The target is an Hpt domain-containing protein from Gammaproteobacteria: MPDSINTQMVNDLKELMEDDFSILLETFISDANARLEDLQSAITNNDAEQLKQVAHAFKGSSANLGASKLSEICFSLENLGRESKLENAPAIYAELATEYHAVREYFTSLL

The starting binder is a nanobody (VHH) of 113 residues: QVQLVESGGGLVQPGRSLRLSCAASGYDISDEIMAWYRQAPGKQRELVASIVSYGITKYADSVKGRFTISRDNGKNTVYLQMNSLKPEDTAVYYCNVFSINYWGQGTQVTVSS

The two are predicted to dock like this:
């Protein structure tokens, strides 16, 4: 199991969603792949508002699936966007991408 | 501070309807998985209905076709419309925020002739 996933929460979600659990994970992965691209683009274009908004959405979906560390990193990017401190964003984005790939690998193993 | 306030319970005759509300404050529930549970005397708490942020809903078999869960993000509120109520629906109904495992204090629904 990757660190920073609340596996009890994932199991509880599987019981709650039943047949729709796979759809929830697939939707998360599809959206997250797009959000990673949007975050990188926002950083490249120095677009603080887009960085904030995309990071906020990614934070929420990560939290719902028990990906607590991923959600915390998203919160850090959201704050950088809110404060217009984009010079620090590339380092946090790299951390985000690493954590997301671990989370994606774990979630894919459950499909 | 997070608060969930359930309301709308009461005493009704079989076949009637009630609408429960769960108003959240101190926490934005727009992107949350929300659920209604119920607990009858002497029984374990059971899932009644759940809703995710993009609209997938789930219902217990015992309430399908009679109950509808919905949300109004503008009011930070989740609802449970309960139609064709039966005595076995008698319970305390609880609202739950899944990601933080937070519960309201519940609202009593009593269905009795």
């Amino acid at each position: 199991m990757p660190d920073s996933i609340n596996t009890q929460m994932v199991n509880d979600l599987k019981e709650l969603m039943e047949d729709d659990f796979s759809i929830l994970l697939e939707t998360f992965i599809s959206d997250a792949n797009a959000r990673l691209e949007d975050l990188q683009s926002a950083i490249t274009n120095n677009d603080a508002e887009q960085l904030k908004q995309v990071a906020h959405a990614f934070k929420g979906s990560s939290a719902n699936l028990g990906a607590s560390k991923l959600s915390e990193i998203c919160f850090s990017l959201e704050n950088l966007g809110r404060e217009s401190k984009l010079e620090n964003a590339p380092a946090i984005y790299a951390e985000l991408a690493t954590e997301y790939h671990a989370v994606r690998e774990y979630f894919t193993s459950l499909l | 501070q997070v608060q969930l306030v359930e309301s709308g319970g009461g005493l009704v005759q079989p076949g009637r309807s009630l609408r429960l509300s769960c108003a959240a404050s101190g926490y934005d529930i727009s992107d949350e998985i929300m659920a209604w549970y119920r607990q009858a005397p002497g029984k374990q708490r059971e899932l009644v209905a759940s809703i995710v942020s993009y609209g997938i809903t789930k219902y217990a078999d015992s309430v399908k076709g009679r109950f509808t869960i919905s949300r109004d993000n503008g009011k930070n509120t989740v609802y449970l419309q309960m139609n064709s109520l039966k005595p076995e629906d008698t319970a305390v109904y609880y609202c739950n925020v899944f990601s933080i495992n937070y519960w309201g204090q519940g609202t009593q629904v009593t269905v009795s002739s």

The site is almost entirely helical. It combines the target's nonpolar M9, L13, L16, M17, I23, L24, F28, A63 and L65 with polar T27, S61 and N64 and acidic D12, D20, D31 and, in a loop, E18. Numbering runs sequentially along each chain, with no antibody scheme.

All structures and binding changes described here are predictions of a computational model, not experimental observations. Each design is made from the best one so far, called the reference, and compared with it.

## Design 1

What does V52A/Y54Q do in the binder's CDR2? The starting nanobody cannot be placed reliably on the target, so neither old residue has known contacts.

Result: Predicted affinity decreases, and the start remains the reference. Both replacements remove nonpolar surface, which may matter, but this design's placement is also uncertain.

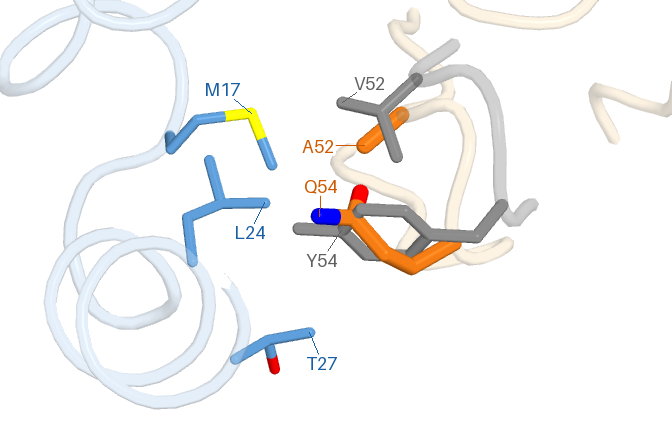
V52A/Y54Q near target M17, L24 and T27, with old side chains gray, new ones orange and target residues blue. These views use one predicted model apiece and draw its polar contacts as dashes; the text follows the consensus of the predictions, so the two can differ.

## Design 2

What happens with Y54F alone, which keeps the CDR2 ring and removes its hydroxyl?

Result: The predicted effect is about neutral, and Y54 stays. The hydroxyl seems to matter little at this stage, though no dependable structure shows why.

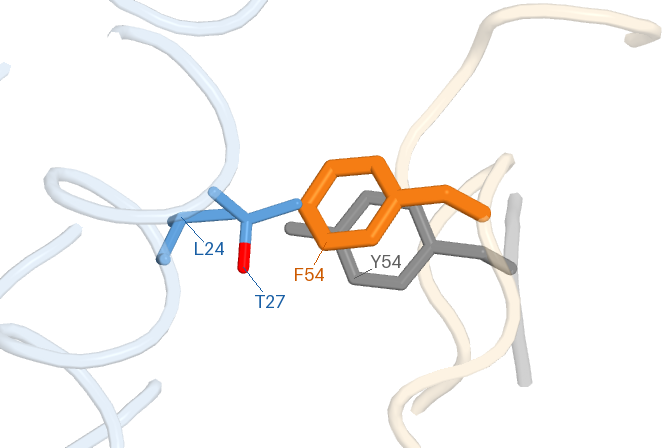
Y54F beside target L24 and T27.

## Design 3

How does E32Y/F98L fare, exchanging a CDR1 acid for an aromatic residue and a CDR3 ring for leucine?

Result: The pair is disfavored by the calculation and dropped. With the binding orientation unresolved, contacts cannot explain the loss.

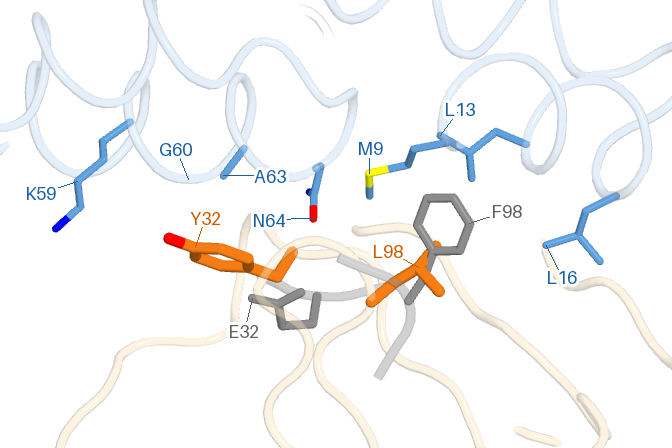
E32Y/F98L with target M9, L13, L16, K59, G60, A63 and N64.

## Design 4

What follows from I56N, which puts a polar amide in place of a similarly sized hydrocarbon in CDR2?

Result: The replacement is computed to be unfavorable, so I56 stays. The position may prefer a nonpolar side chain, an inference made without reliable contacts.

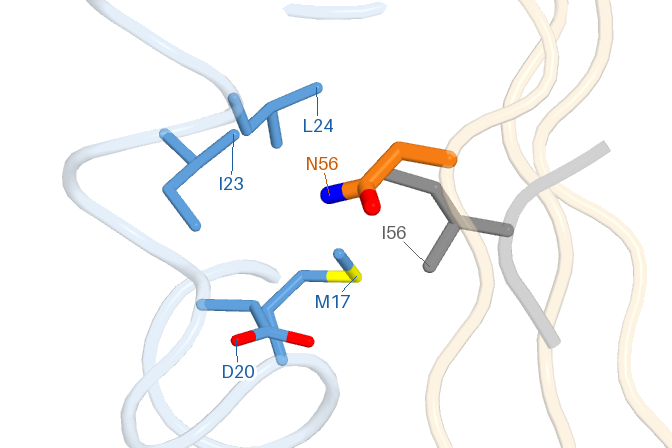
I56N near target M17, D20, I23 and L24.

## Design 5

What is the effect of K58R/I100V, which retains a positive charge in CDR2 and shortens a branched side chain in CDR3?

Result: Predicted affinity is essentially unchanged, and the reference stands. That is plausible for two conservative replacements, though the complex remains poorly defined.

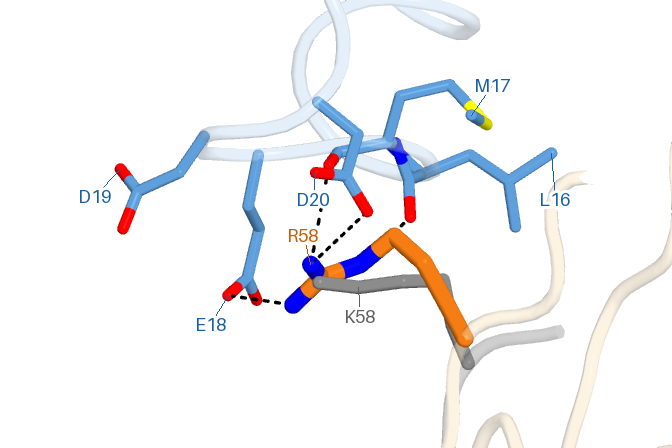
K58R with target L16, M17, E18, D19 and D20.

## Design 6

What does D31S/K58L do by removing a negative charge from CDR1 and a positive one from CDR2?

Result: The predicted effect is negative, and neither replacement is kept. Either charge could matter, and there are no trustworthy contacts to distinguish them.

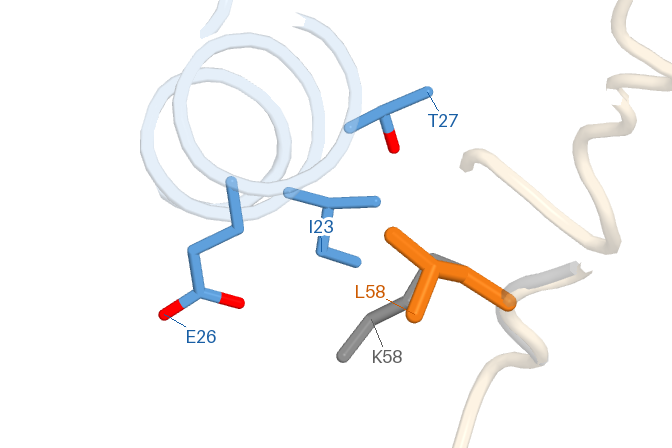
K58L near target I23, E26 and T27, with the old binder laid onto the new pose.

## Design 7

How does the binder respond to E32N, which turns a CDR1 glutamate with unknown contacts into a shorter, neutral amide?

Result: Predicted affinity increases, and this design becomes the reference. The nanobody now has a defined placement, in which N32 only grazes target N64. With so little contact, the gain may come from removing a long, negative side chain near an acidic site.

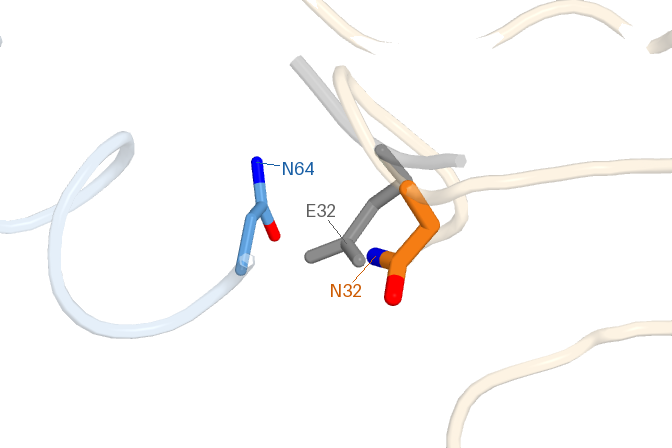
E32N beside target N64.

## Design 8

What comes of enlarging two CDR2 residues with S53L/I56F? In the reference, S53 just brushes target L24 and N64, while I56 rests against L24.

Result: The pair is strongly favored by the calculation and joins E32N in the reference. L53 lies against target S61, N64 and L65, and F56 covers M17, I23 and L24. In CDR1, N32 and the backbone of I33 gain hydrogen bonds to target N64, which I33 also packs against, while binder F98 loses target L16. The larger nonpolar side chains probably bury more surface and help seat CDR1, but their separate shares are unknown.

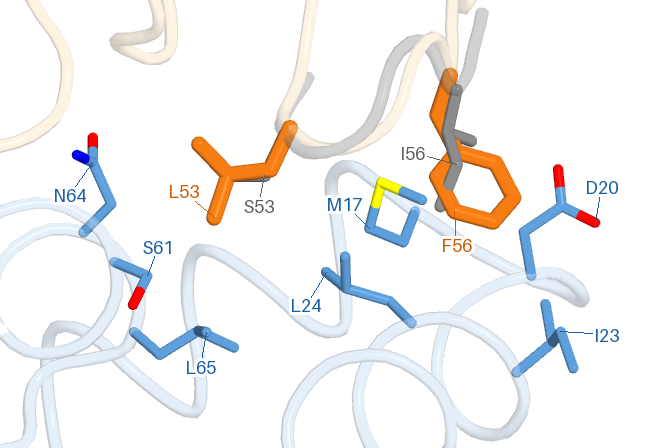
S53L/I56F with target M17, D20, I23, L24, S61, N64 and L65.

## Design 9

What does S50L/Y54N do in CDR2? S50 touches target L16, and Y54 spreads across L24, T27, F28 and D31.

Result: Predicted affinity decreases sharply, and the reference is retained. The binder can no longer be placed with confidence. Losing the broad contact of the tyrosine is a plausible cause, although this design does not isolate it.

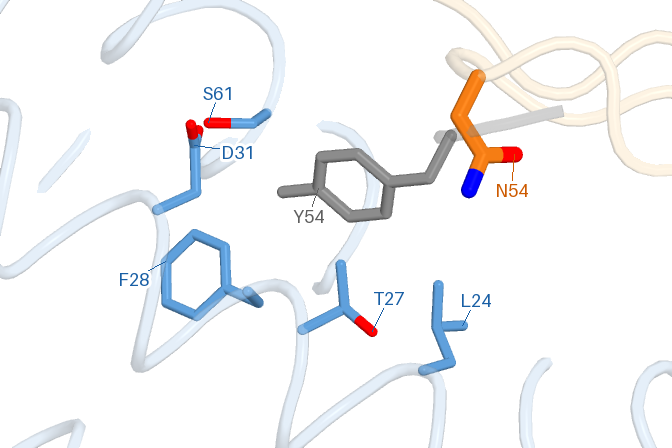
Y54N near target L24, T27, F28, D31 and S61, with the variant laid onto the earlier design's pose.

## Design 10

How does I33L/S50F fare? In CDR1, I33 packs against target N64 and hydrogen-bonds to it through the binder backbone; in CDR2, S50 meets target L16.

Result: The combination is computed to be unfavorable and is set aside. F50 reaches target L16 and M17, but L33 contacts L16 instead of N64, and binder L47 loses its contact with L16. The missing hydrogen bond or crowding around L16 could be responsible.

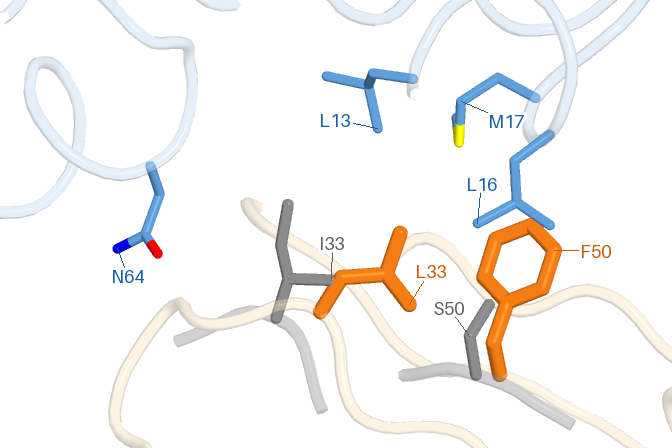
I33L/S50F with target L13, L16, M17 and N64.

## Design 11

What happens with Y54N/K58M in CDR2? Y54 covers target L24, T27, F28 and D31. K58 lies along target M17, hydrogen-bonds to its backbone and forms salt bridges with E18 and D20.

Result: The predicted effect is strongly negative, and the design is discarded. Its placement becomes uncertain. Methionine cannot form lysine's salt bridges, and asparagine cannot match tyrosine's surface. Both designs with Y54N fall steeply, which suggests that the ring matters, but each carries a second replacement.

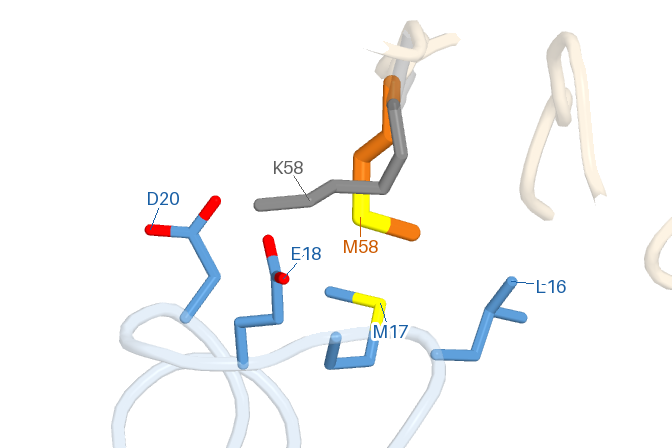
K58M near target L16, M17, E18 and D20, with the variant laid onto the earlier design's pose.

## Design 12

What does N32D change? The CDR1 asparagine hydrogen-bonds to target N64, and aspartate has nearly the same shape with a negative charge.

Result: The calculation shows no clear preference, so N32 stays. D32 also hydrogen-bonds to N64. Since an acid is tolerated here, the earlier gain from E32N probably owes more to shortening the side chain than to removing its charge.

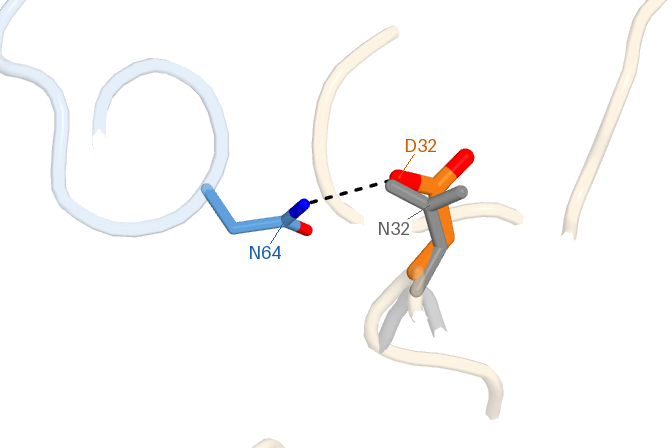
N32D beside target N64.

## Design 13

What is the effect of S50L/S99L? S50 in CDR2 contacts target L16, and S99 in CDR3 contacts target N64.

Result: Predicted affinity increases, and both leucines enter the reference. L50 still meets L16, while L99 sits against target M9 and A63. Binder I33 gains target L13 and F98 regains L16, though F56 loses M17. Broader nonpolar packing is the likely reason, with neither replacement credited alone. Leucine is evidently acceptable at position 50, which points further toward Y54N as the problem in design 9.

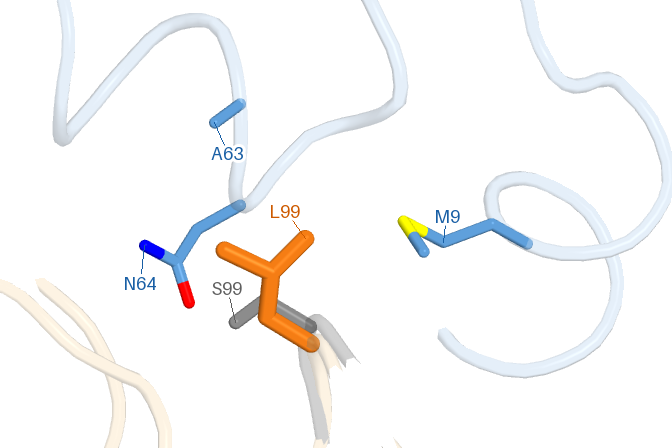
S99L with target M9, A63 and N64.

## Design 14

How does L50I fare, moving the branch point of the CDR2 side chain that rests on target L16?

Result: Predicted affinity stays about level, and L50 is kept. I50 holds the L16 contact, and binder V52, F56 and K58 add packing against target L24, T27 and E18, respectively. Either isomer seems to fit, and the added contacts bring no evident benefit.

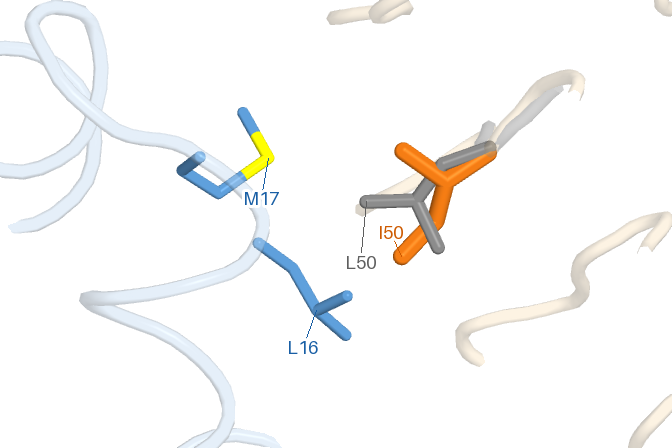
L50I near target L16 and M17.

## Design 15

What does V52I do by adding one carbon to the CDR2 valine that touches target M17?

Result: The calculation disfavors it, so V52 remains. I52 reaches target L24 as well as M17, and F56 gains T27. Binder K58 picks up packing against target L16 and E18 but loses its hydrogen bond to the M17 backbone. The extra bulk may shift the loop enough to break that bond.

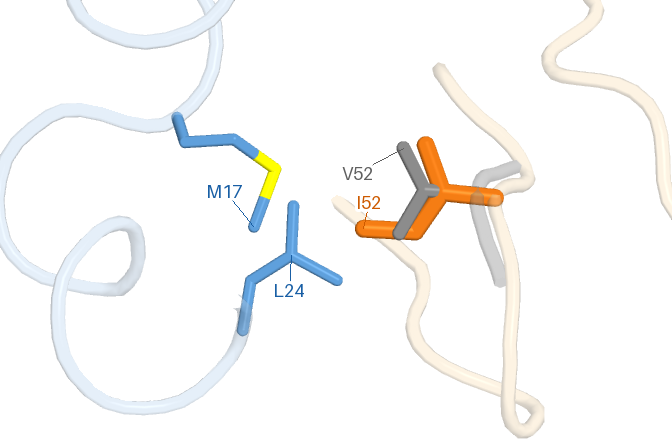
V52I beside target M17 and L24.

## Design 16

What follows from D28S/F56K? Binder D28 in CDR1 has no consistent contact with the target, while F56 in CDR2 leans on target I23 and L24.

Result: The pair is computed to be highly unfavorable and is not carried forward. No reliable placement remains. A charge in place of a ring on a nonpolar patch is the likelier cause, in line with I56N, although D28S may contribute.

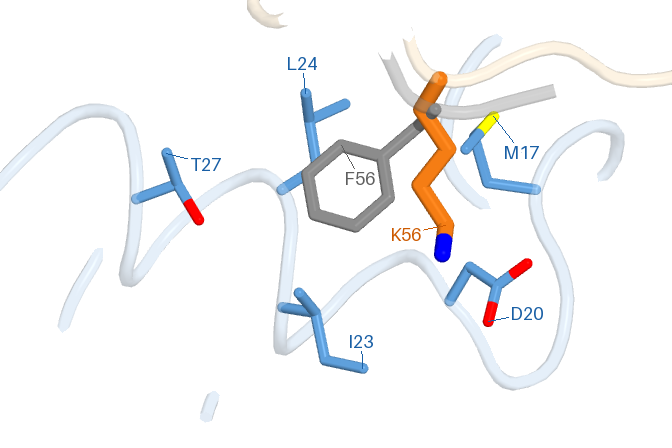
F56K with target M17, D20, I23, L24 and T27.

## Design 17

What happens with I33F/V52I? I33 in CDR1 contacts target L13 and N64, with a hydrogen bond from its backbone to N64, and V52 in CDR2 contacts target M17.

Result: Predicted affinity decreases greatly, leaving the reference in place. F33 still touches L13 and N64 but lacks the hydrogen bond, and I52 again adds L24. Binder F98 loses target M9, D12 and L13. Because V52I alone costs less, the bulky F33 probably adds to the loss, perhaps by displacing F98.

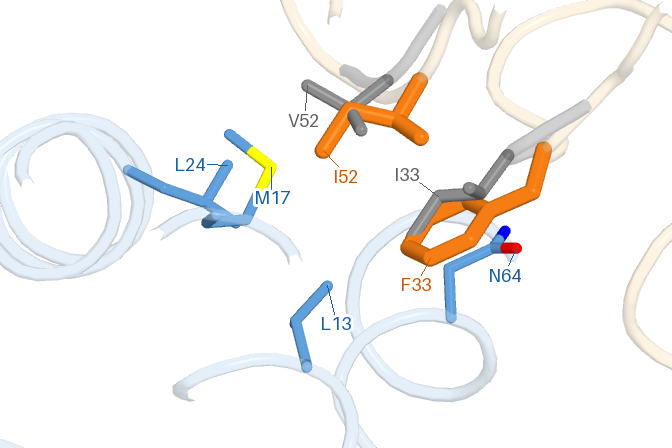
I33F/V52I with target L13, M17, L24 and N64.

## The overall best design

Design 13, carrying E32N/S50L/S53L/I56F/S99L, is the best overall, with a confidently modelled interface and predicted binding far better than that of the start.

Its sequence is: QVQLVESGGGLVQPGRSLRLSCAASGYDISDNIMAWYRQAPGKQRELVALIVLYGFTKYADSVKGRFTISRDNGKNTVYLQMNSLKPEDTAVYYCNVFLINYWGQGTQVTVSS

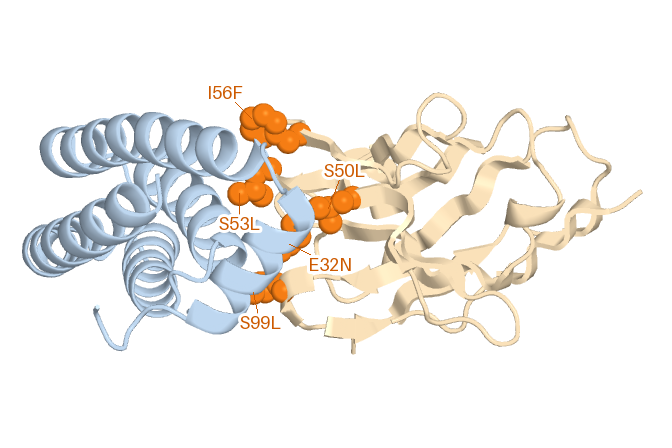
The whole final complex, with the target pale blue, the binder pale orange and side chains that differ from the start as orange spheres.

## What does this target want from a binder?

The predictions favor broad nonpolar packing, led by CDR2. Aromatic Y54 covers target L24, T27, F28 and D31, F56 covers I23 and L24, and L53 meets S61, N64 and L65. Leucine or isoleucine at binder position 50 suits target L16, while a compact valine at 52 suits M17. From CDR3, F98 lies along target M9, D12, L13 and L16, and L99 reaches M9 and A63.

The favored designs also keep two sets of polar contacts. Target N64 hydrogen-bonds with the I33 backbone and with a short side chain at binder position 32, either asparagine or aspartate. Positively charged binder K58 pairs with target E18 and D20 and bonds to the M17 backbone.

The calculations argue against amides in place of the ring at 54, polar or charged residues at 56, extra bulk at 52, and leucine or phenylalanine at 33, though much of this evidence comes from paired replacements. Added packing is not favored when it comes with the loss of a backbone hydrogen bond.